# Side-chain changes in a minibinder against a Bacteroidota thioredoxin

A histidine flanked by two glycines marked one loop of the binding site on the target, a thioredoxin from Bacteroidota. The starting binder had 67 residues and three helices.

Target sequence: MKKIFLYLLSLGITISCFSQMDSTVLPPYKRSRLVPAFDLLMTDSVSHYTRNDLPSSKPVLIILFDPNCDHCQHETEEILKNIDSLRNIEIVMATNADFADLKKFYQHYDLEKFKNIKAGIEPKSYLATFFAIHNLPYLAMYNGHGVLLRTHEGGMKVENIVKVFQLD

Starting binder: NEQEEENEEYARELFAEYKADPDNIKFQRKRIRKYLIAMGLADEDDDEDKEYTDEQALAFFRSVAAQ

Binder helix 1 lay against target S32, R33 and L34, helix 3 met H145 and V147, and helix 2 reached from L34 to R51, S56 and the histidine loop. Each candidate carried one mutation and was compared with the parent, the best design up to that point. Nothing was measured in the lab; all structures and effects were computed.

## 1. N24Q

Binder N24, in helix 2, touched target L34 and hydrogen-bonded to R51. With glutamine there, predicted binding was essentially unchanged, and the parent was kept. Q24 touched both residues and bonded to the target's V35 backbone instead. Binder D21 and D23 gained salt bridges to R51 while other contacts lapsed, so gains and losses may have cancelled.

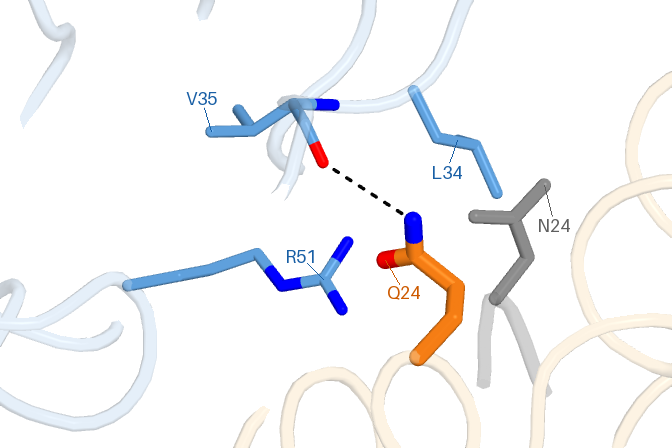
N24Q with target L34, V35 and R51, the old side chain in gray, the new in orange and target residues in blue. Each close-up shows one of several predicted models, with close polar atoms joined by dashes; only those that persist from model to model count as bonds in the text.

## 2. K30Q

Binder K30, in helix 2, rested against target S56. The glutamine candidate was predicted to bind far more weakly and could not be placed reliably on the target. Lysine's reach or positive charge may have mattered, although that one contact did not explain so large a loss.

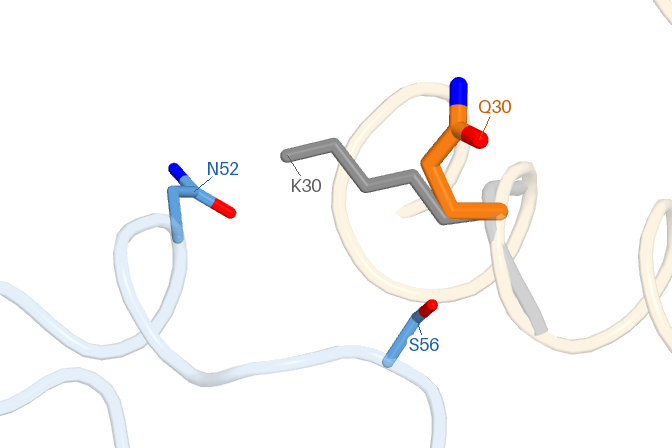
K30Q overlaid on the parent's pose, with target N52 and S56.

## 3. F61L

Binder F61, in helix 3, only grazed target L34. Leucine was nevertheless predicted to be very harmful, leaving the binding geometry uncertain. The ring may have supported the binder's own helix packing, which a smaller side chain could disturb.

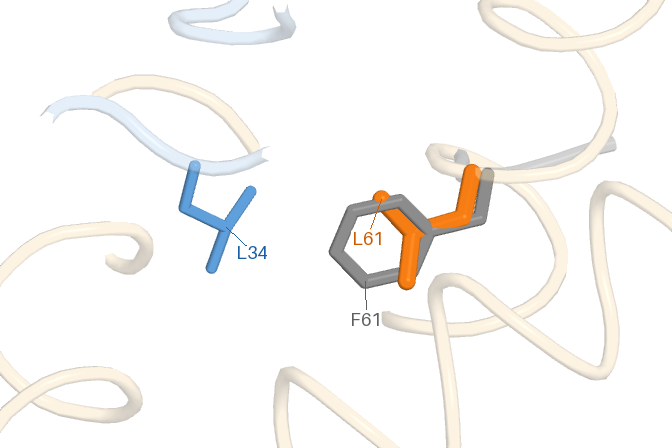
F61L overlaid on the parent's pose, with target L34.

## 4. E17H

Binder E17, in helix 1, lay along target S32, R33 and L34, hydrogen-bonding to S32 and to the backbone of the other two. Histidine had a strongly negative predicted effect, and no dependable complex emerged. A mostly neutral ring probably could not reproduce the carboxylate's bonds to this loop.

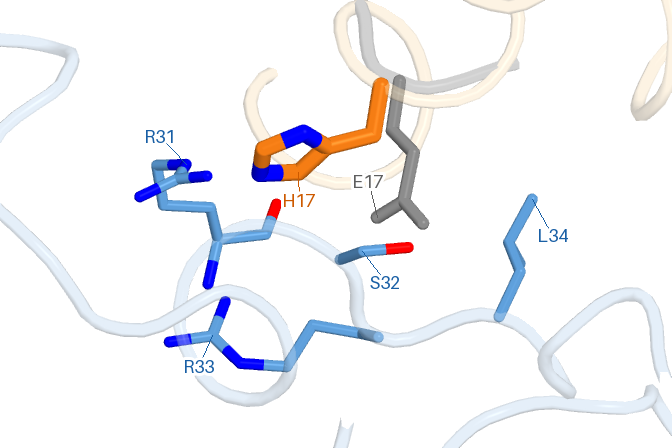
E17H overlaid on the parent's pose, with target R31, S32, R33 and L34.

## 5. L14I

Binder L14, in helix 1, contacted target R33 and V147. Isoleucine reduced predicted binding and left the placement in doubt. Branching nearer the backbone may have spoiled the fit between the arginine's aliphatic stem and the valine.

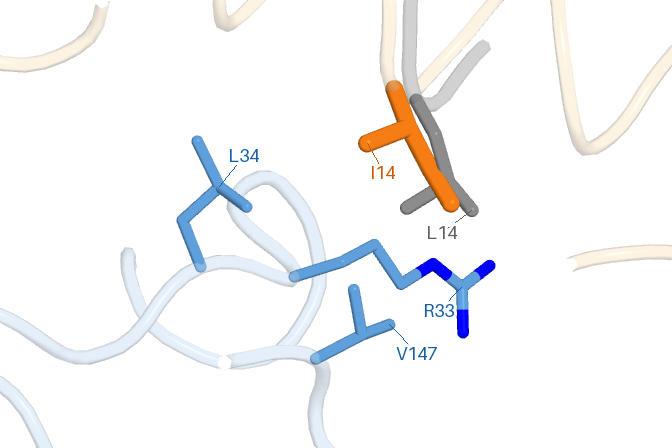
L14I with target R33, L34 and V147.

## 6. L14M

Methionine was next tried at binder L14, between target R33 and V147. It was predicted to be harmful, again without a trustworthy binding arrangement. Since both replacements were hydrophobic, leucine's particular shape seemed to matter.

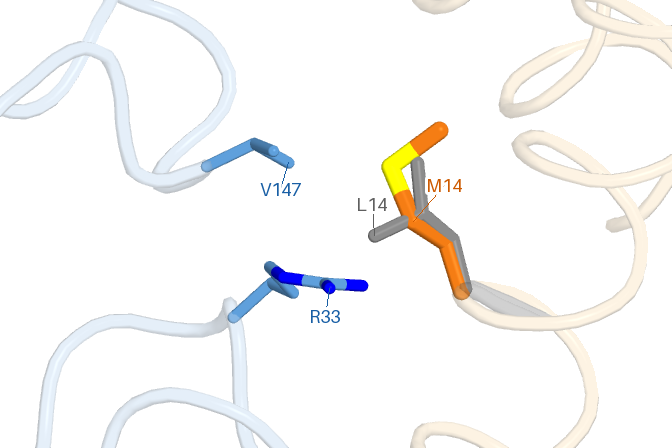
L14M overlaid on the parent's pose, with target R33 and V147.

## 7. E17A

Alanine removed the carboxylate that binder E17 presented to target S32, R33 and L34. Predicted binding was sharply reduced, and the complex was poorly defined. Small and large replacements had now both fared badly, pointing to lost hydrogen bonds more than crowding.

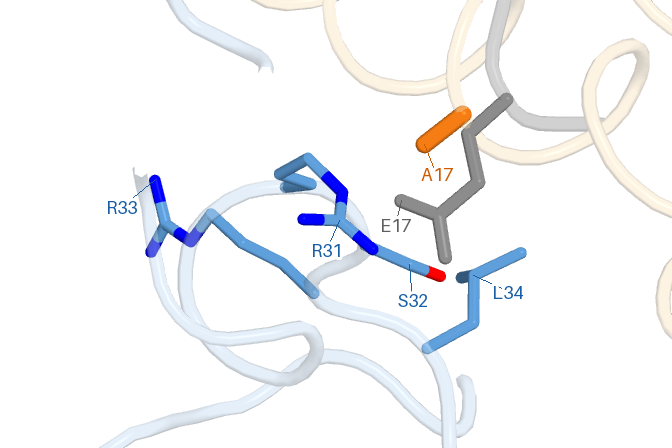
E17A with target R31, S32, R33 and L34.

## 8. F27D

Binder F27, in helix 2, nestled against target V35, R51 and G146. Aspartate was predicted to be very harmful, and the candidate found no convincing position. Despite the nearby arginine, a short, charged group was probably a poor substitute for a nonpolar ring.

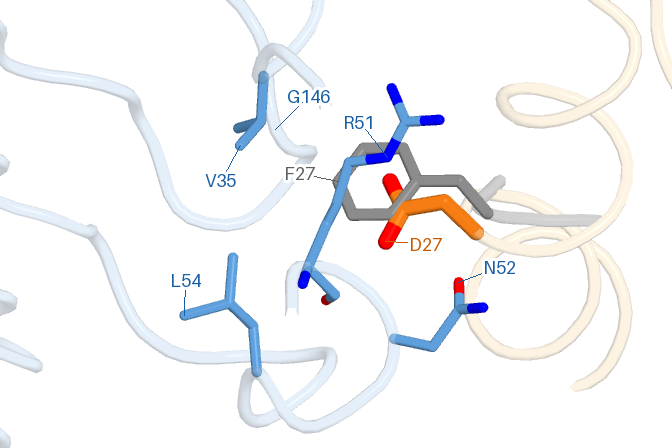
F27D with target V35, R51, N52, L54 and G146.

## 9. N24H

Histidine replaced the amide of binder N24, which met target L34 and R51. The predicted effect was negative, and the contacts could not be assigned reliably. Because glutamine had been tolerated, the position appeared to suit an amide better than a rigid ring.

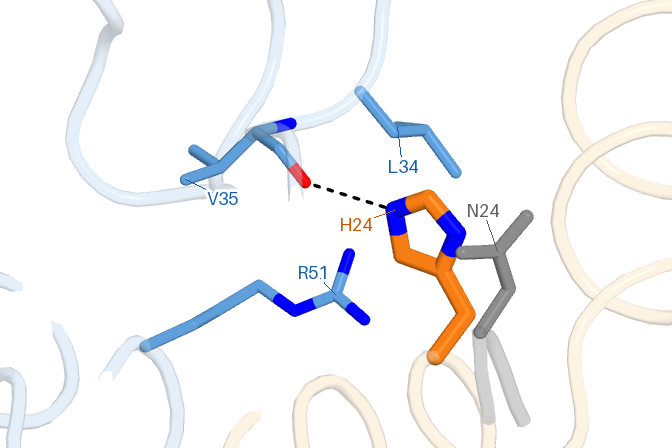
N24H with target L34, V35 and R51.

## 10. F27Y

Tyrosine added a hydroxyl to binder F27, beside target V35, R51 and G146. This candidate was predicted to bind much more weakly, with no well-supported orientation. The spot may have lacked room or a partner for a polar tip. The starting design remained the parent.

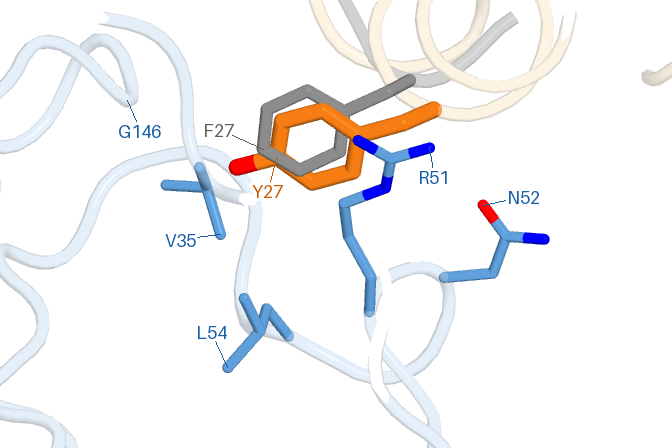
F27Y with target V35, R51, N52, L54 and G146.

## 11. D23A

Binder D23, in helix 2, hydrogen-bonded through its backbone to target R51. Alanine was predicted to be helpful, and the candidate became the parent. A23 kept the same bond, so the contacts did not explain the gain; alanine may have steadied the helix.

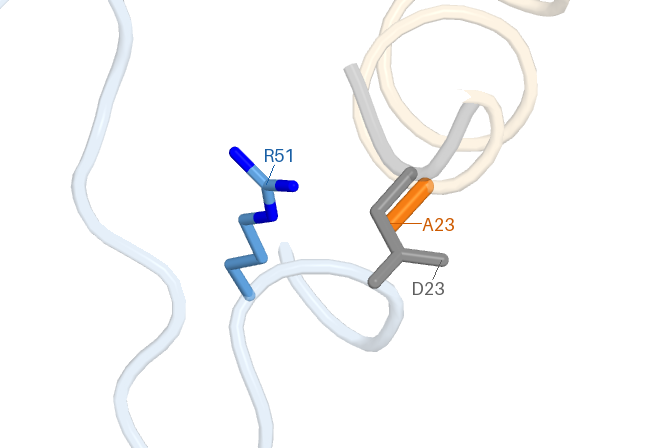
D23A with target R51.

## 12. Q28M

Binder Q28, in helix 2, touched target L34 and hydrogen-bonded to the H145 backbone. Methionine greatly improved predicted binding and was carried forward with A23. M28 retained the L34 contact but lost the hydrogen bond. A nonpolar partner for the leucine was apparently worth more than that bond.

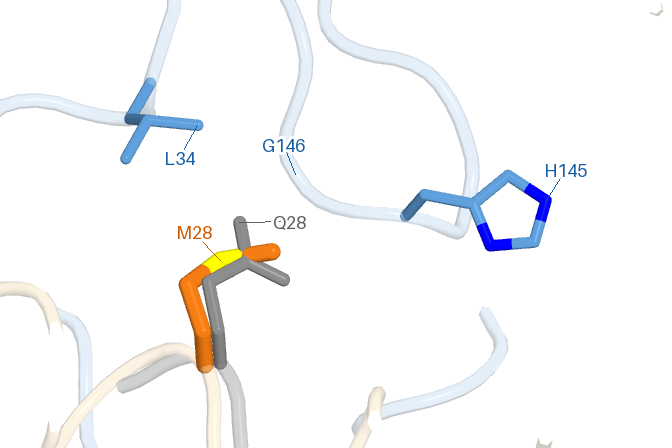
Q28M with target L34, H145 and G146.

## 13. R31Y

Binder R31, in helix 2, hydrogen-bonded to the target's P55 backbone and leaned on S56 and H145. The tyrosine candidate was predicted to bind more tightly and became the parent. Y31 gave up that bond but covered target S56, G144, H145 and G146, where the glycines probably let a flat ring approach closely. Binder K30 also gained hydrogen bonds to the backbone of target R51, N52 and L54, which may have contributed. Binder E17 stopped packing against target R33, as did F27 against G146.

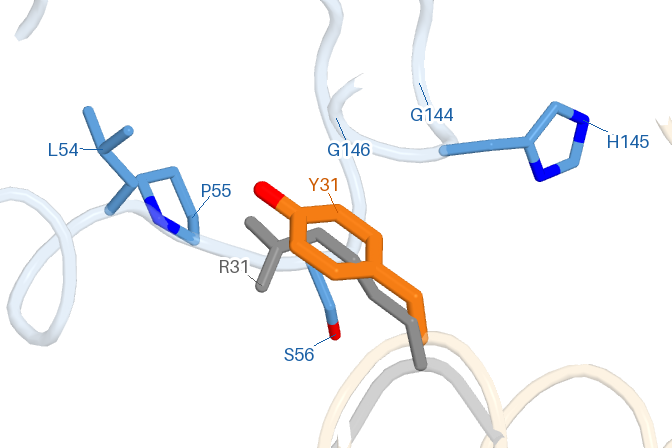
R31Y with target L54, P55, S56, G144, H145 and G146.

## 14. F27W

Tryptophan replaced binder F27, which now contacted target V35 and R51. The predicted effect was strongly negative. W27 added contacts with N52 and G146 and a bond to the R51 backbone, but binder A23 and K30 lost hydrogen bonds to target R51, and K34 lost one to S56. The larger ring may have displaced helix 2.

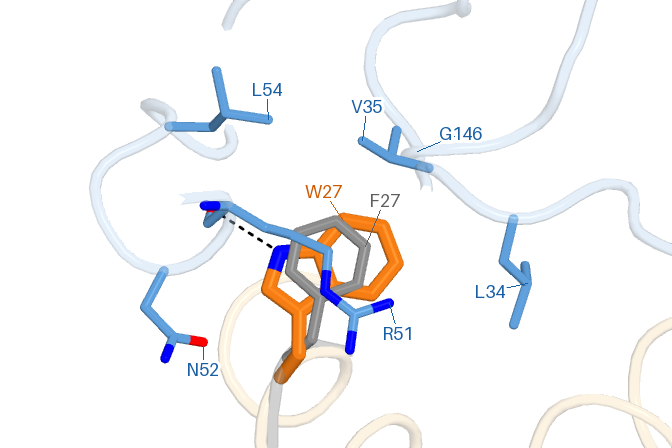
F27W with target L34, V35, R51, N52, L54 and G146.

## 15. F27Y

Tyrosine was retested at binder F27, against target V35 and R51, in the current parent. Predicted binding was again greatly reduced. Y27 kept both contacts and binder E17 regained its bond to target S32, so the contacts offered no explanation. An unsatisfied hydroxyl remained a plausible cause.

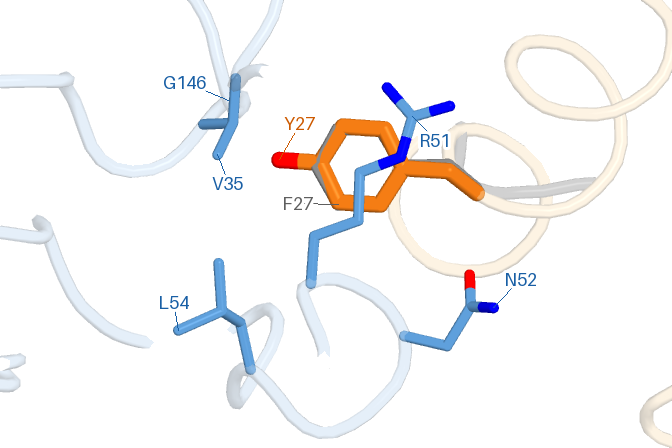
F27Y with target V35, R51, N52, L54 and G146.

## 16. K34Y

Binder K34, in helix 2, hydrogen-bonded to the target's S56 backbone. Tyrosine was predicted to be harmful and was not kept. Y34 lay against target S57 instead, which probably did not repay the lost bond.

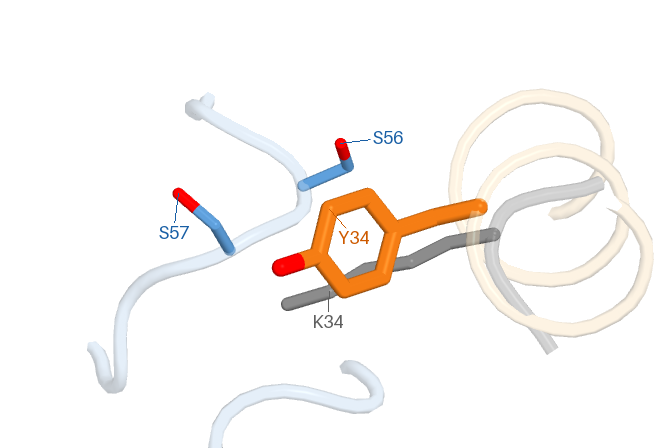
K34Y with target S56 and S57.

## What the predictions favored

The best design was candidate 13, combining D23A, Q28M and R31Y. It had a confidently modelled interface and was predicted to bind far more tightly than the start.

Final binder: NEQEEENEEYARELFAEYKADPANIKFMRKYIRKYLIAMGLADEDDDEDKEYTDEQALAFFRSVAAQ

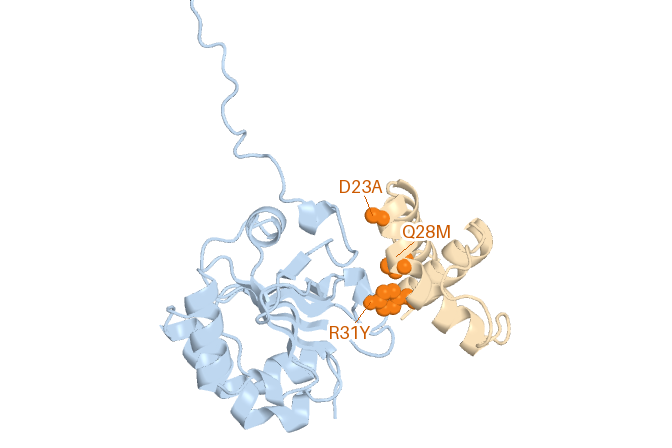
The final complex, with the target pale blue, the binder pale orange and side chains that differ from the start as orange spheres.

On the binder, the predictions favored closely fitting nonpolar side chains: leucine at 14 against target R33 and V147, phenylalanine at 27 against V35 and R51, and methionine at 28 against L34. Tyrosine at 31 suited the target's histidine loop, which binder F60 and V64 also contacted.

Polar groups were favored where they reached the target's backbone: glutamate at 17 for R33 and L34, and lysines at 30 and 34 for the stretch from R51 to S56. Position 24 accepted either amide, and 23 preferred alanine to aspartate.

The changes to avoid were replacing binder E17 or either of those lysines, reshaping L14, putting histidine at 24, shrinking F61, and making position 27 larger or more polar, even when that added contacts.